Student: The target is a cupin domain-containing protein from an unclassified Bradyrhizobium: MNLDRSVSLLSRAPVIRTDDPEAMEHALRTVYGATGFAVTKADGFQGVGNYLQLTNIGLGFCAYGGARAVVKFPESDFARLQIGLKGSALTVLNRTAIAITERQSCIVAPGEPNRIVFEPGYEQLILRISARALEQTLTT

The starting nanobody, numbered sequentially along its chain, is: EVQLVESGGGLVQAGGSLGLSCSASGLTFILALMGWYRQAPGKQREFVARIYFGGTTEYADTVKGRFTISRDNAKNTVYLQMNSLKPEDTAVYYCSSEDPYEEDYWGQGTLVTVSS

A model of the two together, with the target as the first chain:
Amino acid sequence: MNLDRSVSLLSRAPVIRTDDPEAMEHALRTVYGATGFAVTKADGFQGVGNYLQLTNIGLGFCAYGGARAVVKFPESDFARLQIGLKGSALTVLNRTAIAITERQSCIVAPGEPNRIVFEPGYEQLILRISARALEQTLTT
Amino acid sequence: EVQLVESGGGLVQAGGSLGLSCSASGLTFILALMGWYRQAPGKQREFVARIYFGGTTEYADTVKGRFTISRDNAKNTVYLQMNSLKPEDTAVYYCSSEDPYEEDYWGQGTLVTVSS
């Protein structure tokens, strides 16, 4: 998806559209549960966040335009499936770094903190899957 | 131990071209953010170019259209092709990297002198 001229995924469930990194950080903390956010060097910061909560699954879209950003998440009782829609990112777990691309997704288990490094132009879909939903799936 | 070794610096006339390279070791190169900075005598180090692990590039306004950064992941090497050089481009050029754990590394630098 081209952030300059295109519709973001989950666009009917908007949370924020802003060119202000501080406003984006607030939304990331309050809606997405982030514990940290930093925009490093990049022209063209354009924050887009969409989020839809279903019963046991949360669906989130995030993009930052031409900016490089780092987002930190705490340990939680959700699994997080990270799907790269465009561009590239890194998920850092303790001392392991995993590339996320259009061809490579990553799942972070419940109880693990992580950090995501968004390269310019990266767009992500996150599925937050409750431990309850995981137990029901695995036992049936 | 991370090591970044620049090469290719030298003396060149204004309007000329020069290619720099930086060999990297001791890091996971394919995942690294690689870049070039420069420092002229008596001035602060300034950003020149960077290339992200996914291939996106960024340039300082003063070098856009004249400089090109590229990487060869098979050789763990990042390059800076400098064209249409100006005396103002005279500086020590430093290779830089940021690994996935947010540690910054620097090379020793290579001198580029552009004569008028």

Tutor: All structures and binding changes here are computed predictions, not laboratory measurements.

Student: Does F53P make the binder stick better to the target?

Tutor: No, predicted binding is worse. In the binder's CDR2, F53 rests against target S88, A89, L90, A99 and E119, with a backbone hydrogen bond to E119. The mutant has no reliable pose. Proline lacks the aromatic ring and constrains the backbone, and either could matter.

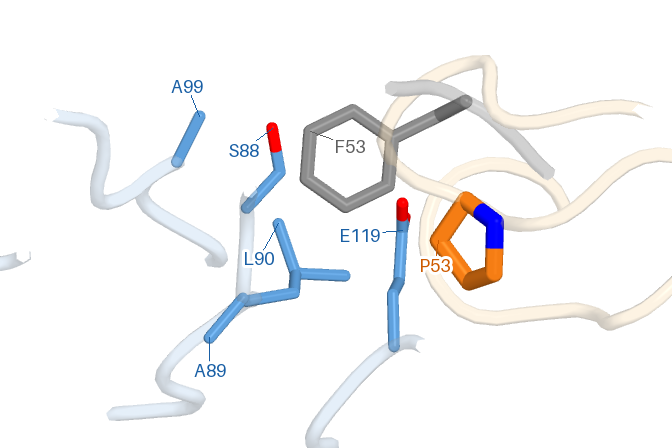
F53P beside target S88, A89, L90, A99 and E119, with the old side chain gray, the new one orange and target residues blue. Throughout, dashed lines are the polar contacts of just the one model drawn; the discussion ignores those that don't recur across predictions.

Student: What would you expect from F53K?

Tutor: Expect weaker binding, again without a dependable pose. A flexible, charged lysine probably cannot reproduce the ring's fit against target A89, L90 and A99, even with acidic E119 nearby.

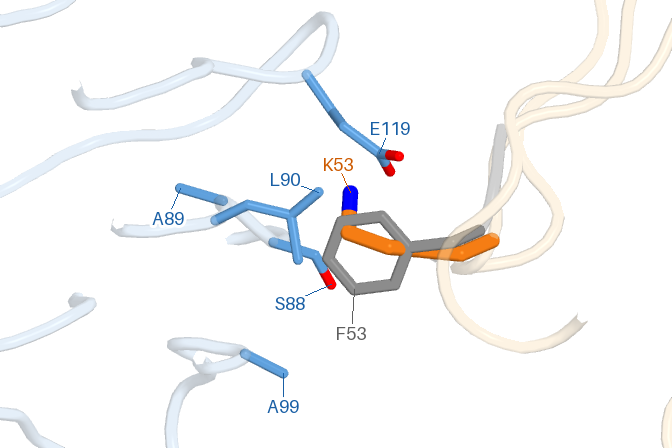
F53K laid onto the earlier pose, with target S88, A89, L90, A99 and E119.

Student: How does Y52N stack up against the parent sequence, our best design so far?

Tutor: Behind it in predicted binding. Y52 in CDR2 lies against target R68, E119 and P120, whereas the mutant cannot be placed with confidence. Asparagine may be too small to cover that surface.

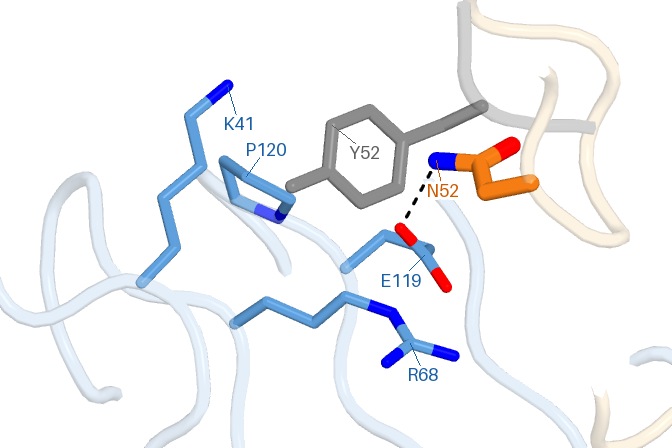
Y52N with target K41, R68, E119 and P120.

Student: What's the verdict on T56M?

Tutor: Unfavourable, with weaker predicted binding. T56 in CDR2 only grazes target P120, and the mutant's pose is uncertain. Methionine might crowd this edge, but so light a contact explains little.

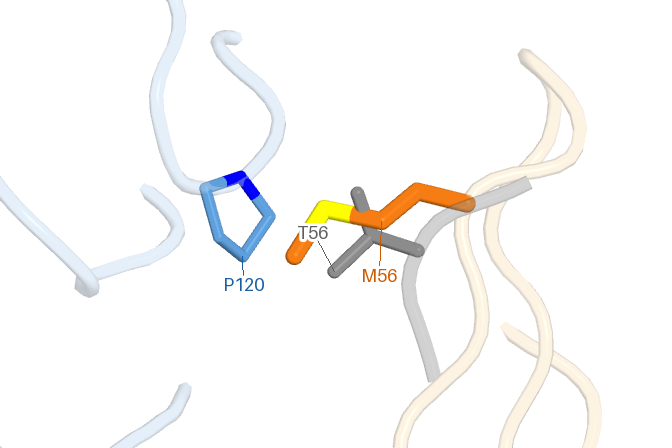
T56M beside target P120.

Student: Would G54H be expected to raise or lower binding?

Tutor: Lower it, most likely. The backbone of G54 in CDR2 hydrogen-bonds to target E119, and no convincing pose emerges with histidine. The loop may need glycine's small size or conformational freedom to make that bond.

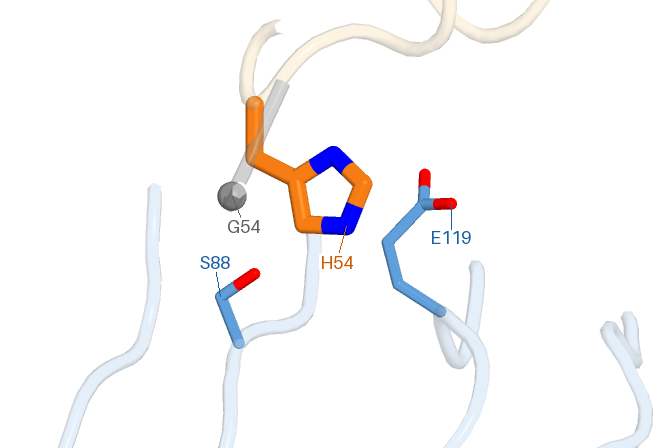
G54H with target S88 and E119.

Student: What's the predicted effect of Y101F on binding?

Tutor: Positive, so this becomes the parent sequence. Y101 in CDR3 contacts target V92 and R95 and hydrogen-bonds to the R95 backbone. Phenylalanine gives up that bond, keeps both contacts and adds T96. The ring may settle better without its hydroxyl.

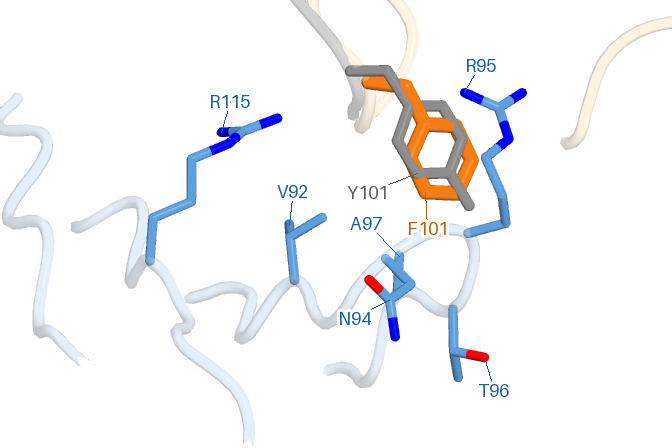
Y101F with target V92, N94, R95, T96, A97 and R115.

Student: Does I30S help the binder stick?

Tutor: Yes, it improves modelled binding and is carried forward. Neither residue at this CDR1 position touches the target consistently, so the contacts leave the gain unexplained.

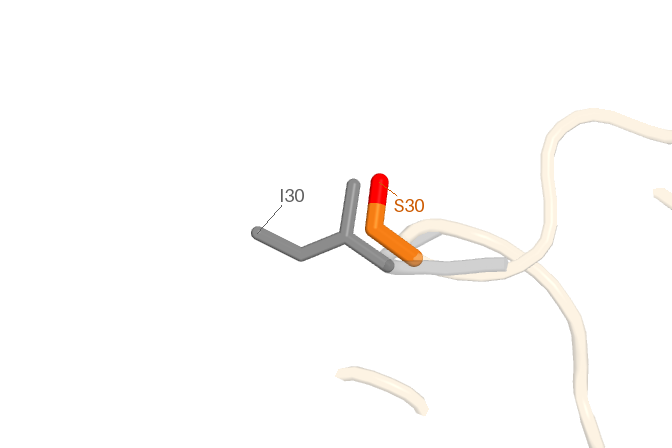
I30S, with no target residue close enough to draw.

Student: What would you expect if E102G is applied next?

Tutor: Expect stronger binding, and the replacement is kept. E102 in CDR3 lies against target R115 and forms a salt bridge with it. Glycine has no lasting contact, and binder P100 also loses touch with target L90. These losses don't explain the gain, though a more flexible loop might.

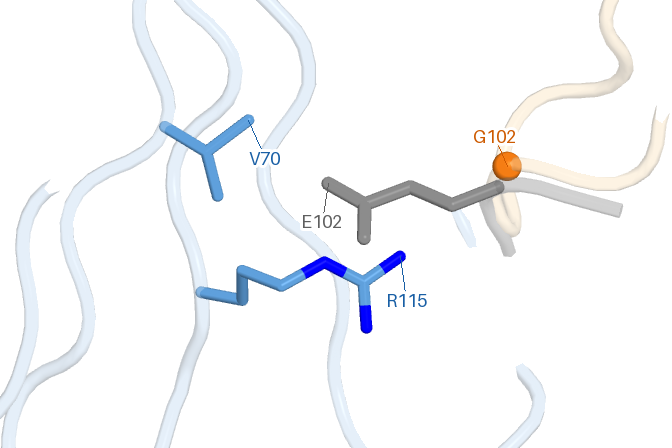
E102G with target V70 and R115.

Student: How does the mutant with G54L and F101Y compare with the parent sequence?

Tutor: Far behind in predicted binding. The parent's G54 bonds to target E119, and its F101 now contacts target V92, R95, T96 and A97. The mutant has no trustworthy pose. Earlier results cast suspicion on both losing glycine and restoring tyrosine, but their shares cannot be separated.

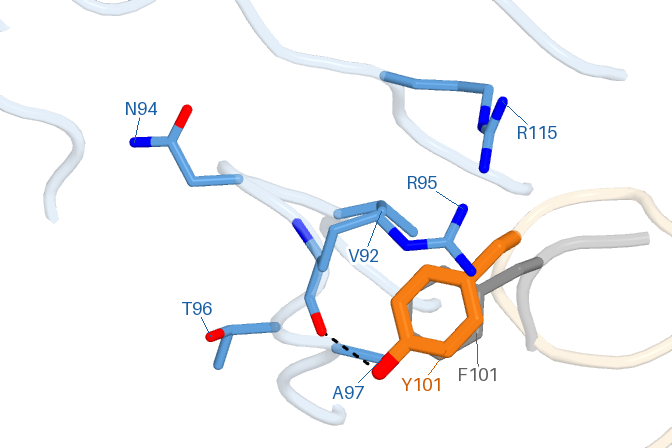
The F101Y replacement with target V92, N94, R95, T96, A97 and R115.

Student: What's the verdict on P100E?

Tutor: Neutral. Predicted binding is about the same, so proline stays. Both residues at this CDR3 position touch target A97 and hydrogen-bond through their backbone to target R115, which may be why the side chain matters little.

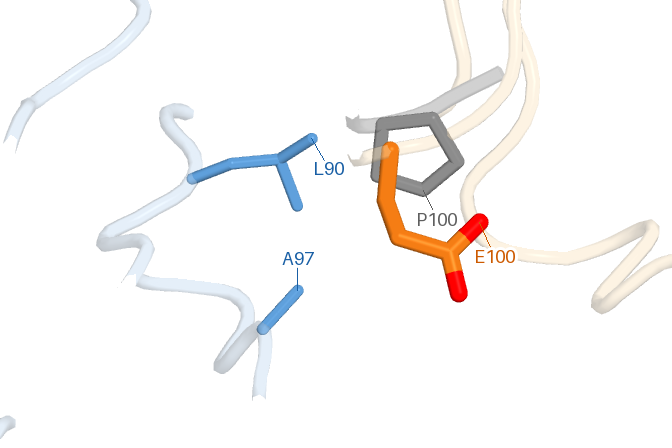
P100E with target L90 and A97.

Student: Would R50H raise or lower binding?

Tutor: Neither; it is expected to leave binding roughly unchanged, and R50 stays. This CDR2 arginine leans on target K41, bringing two positive charges together. Histidine makes no consistent contact, so lost packing and relieved repulsion may cancel.

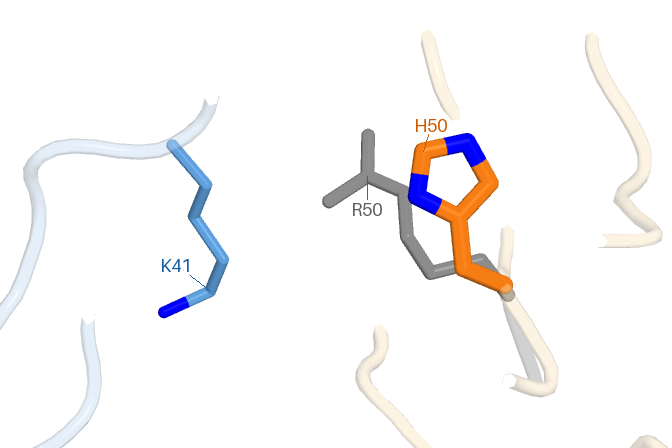
R50H beside target K41.

Student: What's the effect of Y52E?

Tutor: Negative, with a large predicted loss. Tyrosine's contacts with target R68, E119 and P120 give way to an uncertain pose. Glutamate removes the broad ring and may be repelled by E119, despite the neighbouring R68.

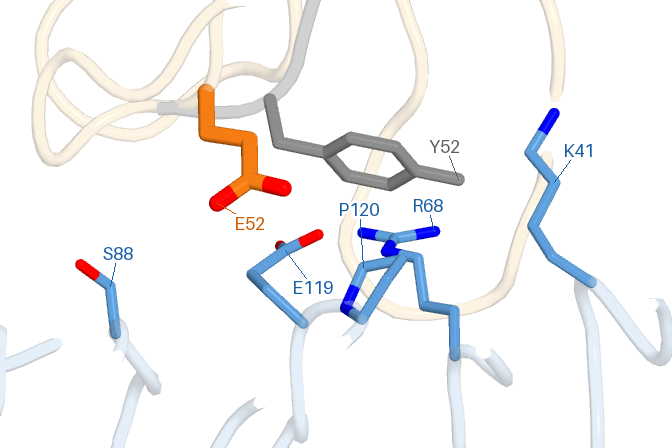
Y52E with target K41, R68, S88, E119 and P120.

Student: Do Y52R and G54R together make the binder stick better?

Tutor: No, computed binding is far worse, with no reliable placement. Both parent residues engage target E119, yet offering it positive charges does not help. Losing the ring, losing glycine or approaching target R68 with a like charge could each contribute.

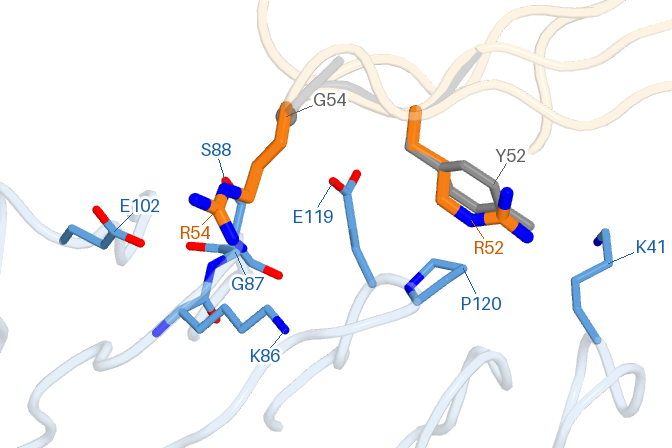
Y52R and G54R laid onto the earlier pose, with target residues including K41, S88, E119 and P120.

Student: What would you expect from L31Q?

Tutor: Expect much weaker binding. L31 in CDR1 sits against target L90 and A97. Glutamine keeps both contacts and even adds a hydrogen bond to the A97 backbone. Burying a polar amide on this nonpolar patch probably costs more than the bond returns.

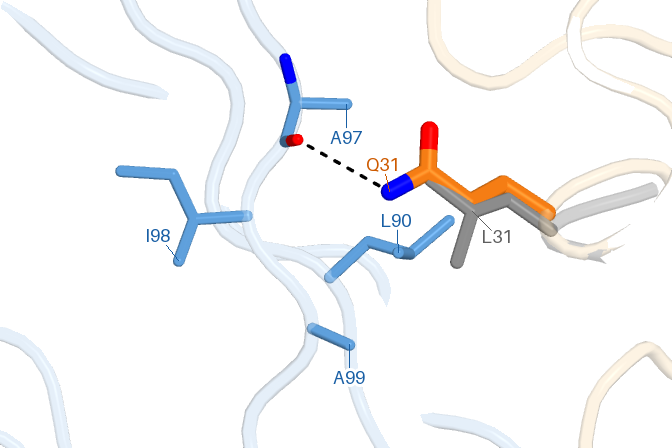
L31Q with target L90, A97, I98 and A99.

Student: How does L33R with G54V stack up against the parent sequence?

Tutor: Far behind it, by prediction. In the parent, L33 of CDR1 just brushes target R68 and G54 bonds to target E119; the mutant's pose is unresolved. Arginine could repel R68 and valine could strain CDR2, but neither replacement is seen alone.

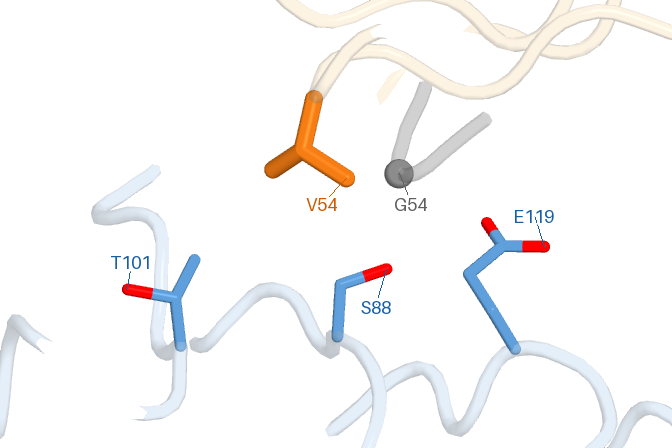
The G54V replacement with target S88, T101 and E119.

Student: What's the verdict on T56G with E58D?

Tutor: Favourable: predicted binding improves, and both CDR2 replacements are kept. T56 skims target P120, while E58 skims target G66 and P120. Afterwards G56 has no persistent contact, but D58 meets target K41 in a salt bridge. That pairing plausibly helps, although the credit cannot be divided between the two.

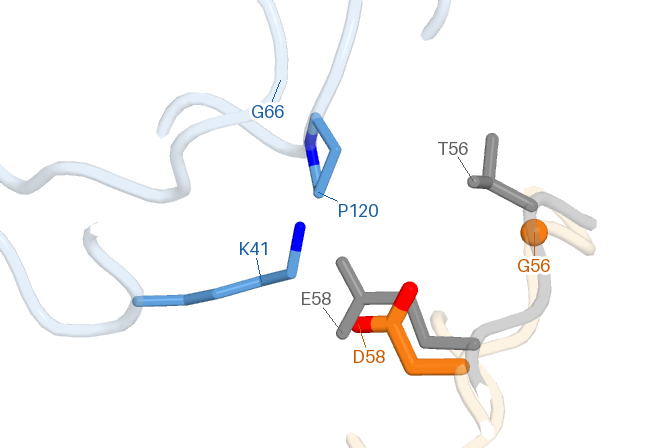
E58D and T56G with target K41, G66 and P120.

Student: Relative to that parent sequence, would G102Y raise or lower binding?

Tutor: Lower it sharply, the predictions say, so glycine stays. G102 only just reaches target R115. Tyrosine finds no stable partner, although binder P100 regains target L90. The contacts don't account for so large a drop; perhaps a bulky residue shifts CDR3 unfavourably.

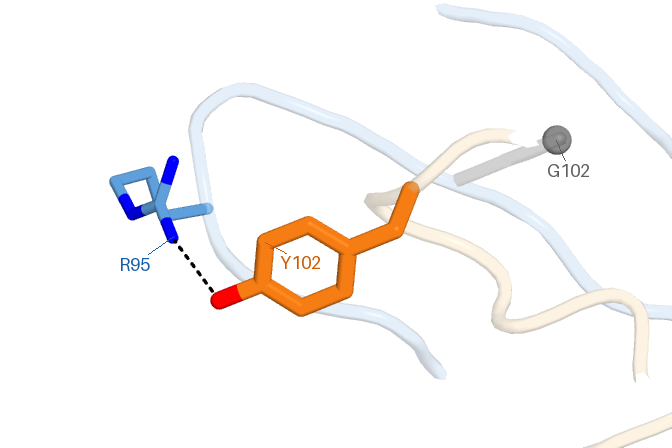
G102Y near target R95, with the old binder laid onto the new pose.

Student: Which design comes out best overall?

Tutor: The one carrying I30S, T56G, E58D, Y101F and E102G. It has a confidently modelled interface and is predicted to bind far better than the start: EVQLVESGGGLVQAGGSLGLSCSASGLTFSLALMGWYRQAPGKQREFVARIYFGGGTDYADTVKGRFTISRDNAKNTVYLQMNSLKPEDTAVYYCSSEDPFGEDYWGQGTLVTVSS

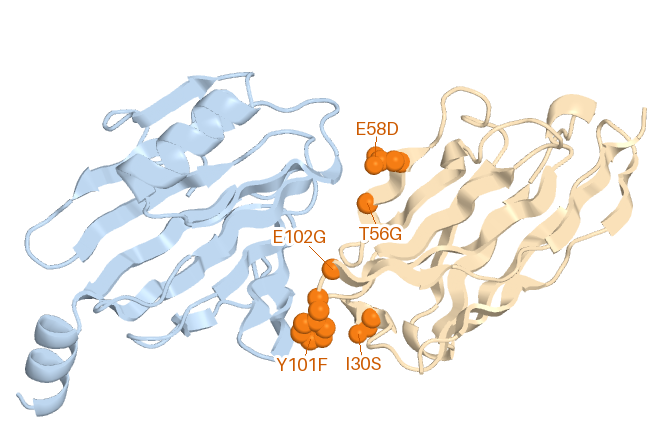
The final complex, with the target pale blue, the binder pale orange and side chains that differ from the start as orange spheres.

Student: So what does this target want from a binder?

Tutor: The predictions favour nonpolar and aromatic side chains on its strands and adjoining loops. Binder L31 covers target L90 and A97, F53 covers the patch around A89, L90 and A99, and Y52 spans R68, E119 and P120. At binder 101, phenylalanine is preferred to tyrosine against target V92 and R95 through A97.

Around these, the favoured design pairs acidic binder residues with basic target ones, D58 with K41 and E98 with R68, though D58 arrives together with G56 and E98 is never varied. Binder F53 and G54 make backbone hydrogen bonds to target E119, as binder 100 does to R115. The predictions also favour glycine at binder 54 and 102 and serine at 30, while tolerating H50 and E100.

They argue against replacing the binder's rings at 52 and 53 with polar or charged residues, proline at 53, glutamine at 31, and added bulk at 54, 56 or 102. An extra hydrogen bond or salt bridge does not by itself mean better predicted binding here.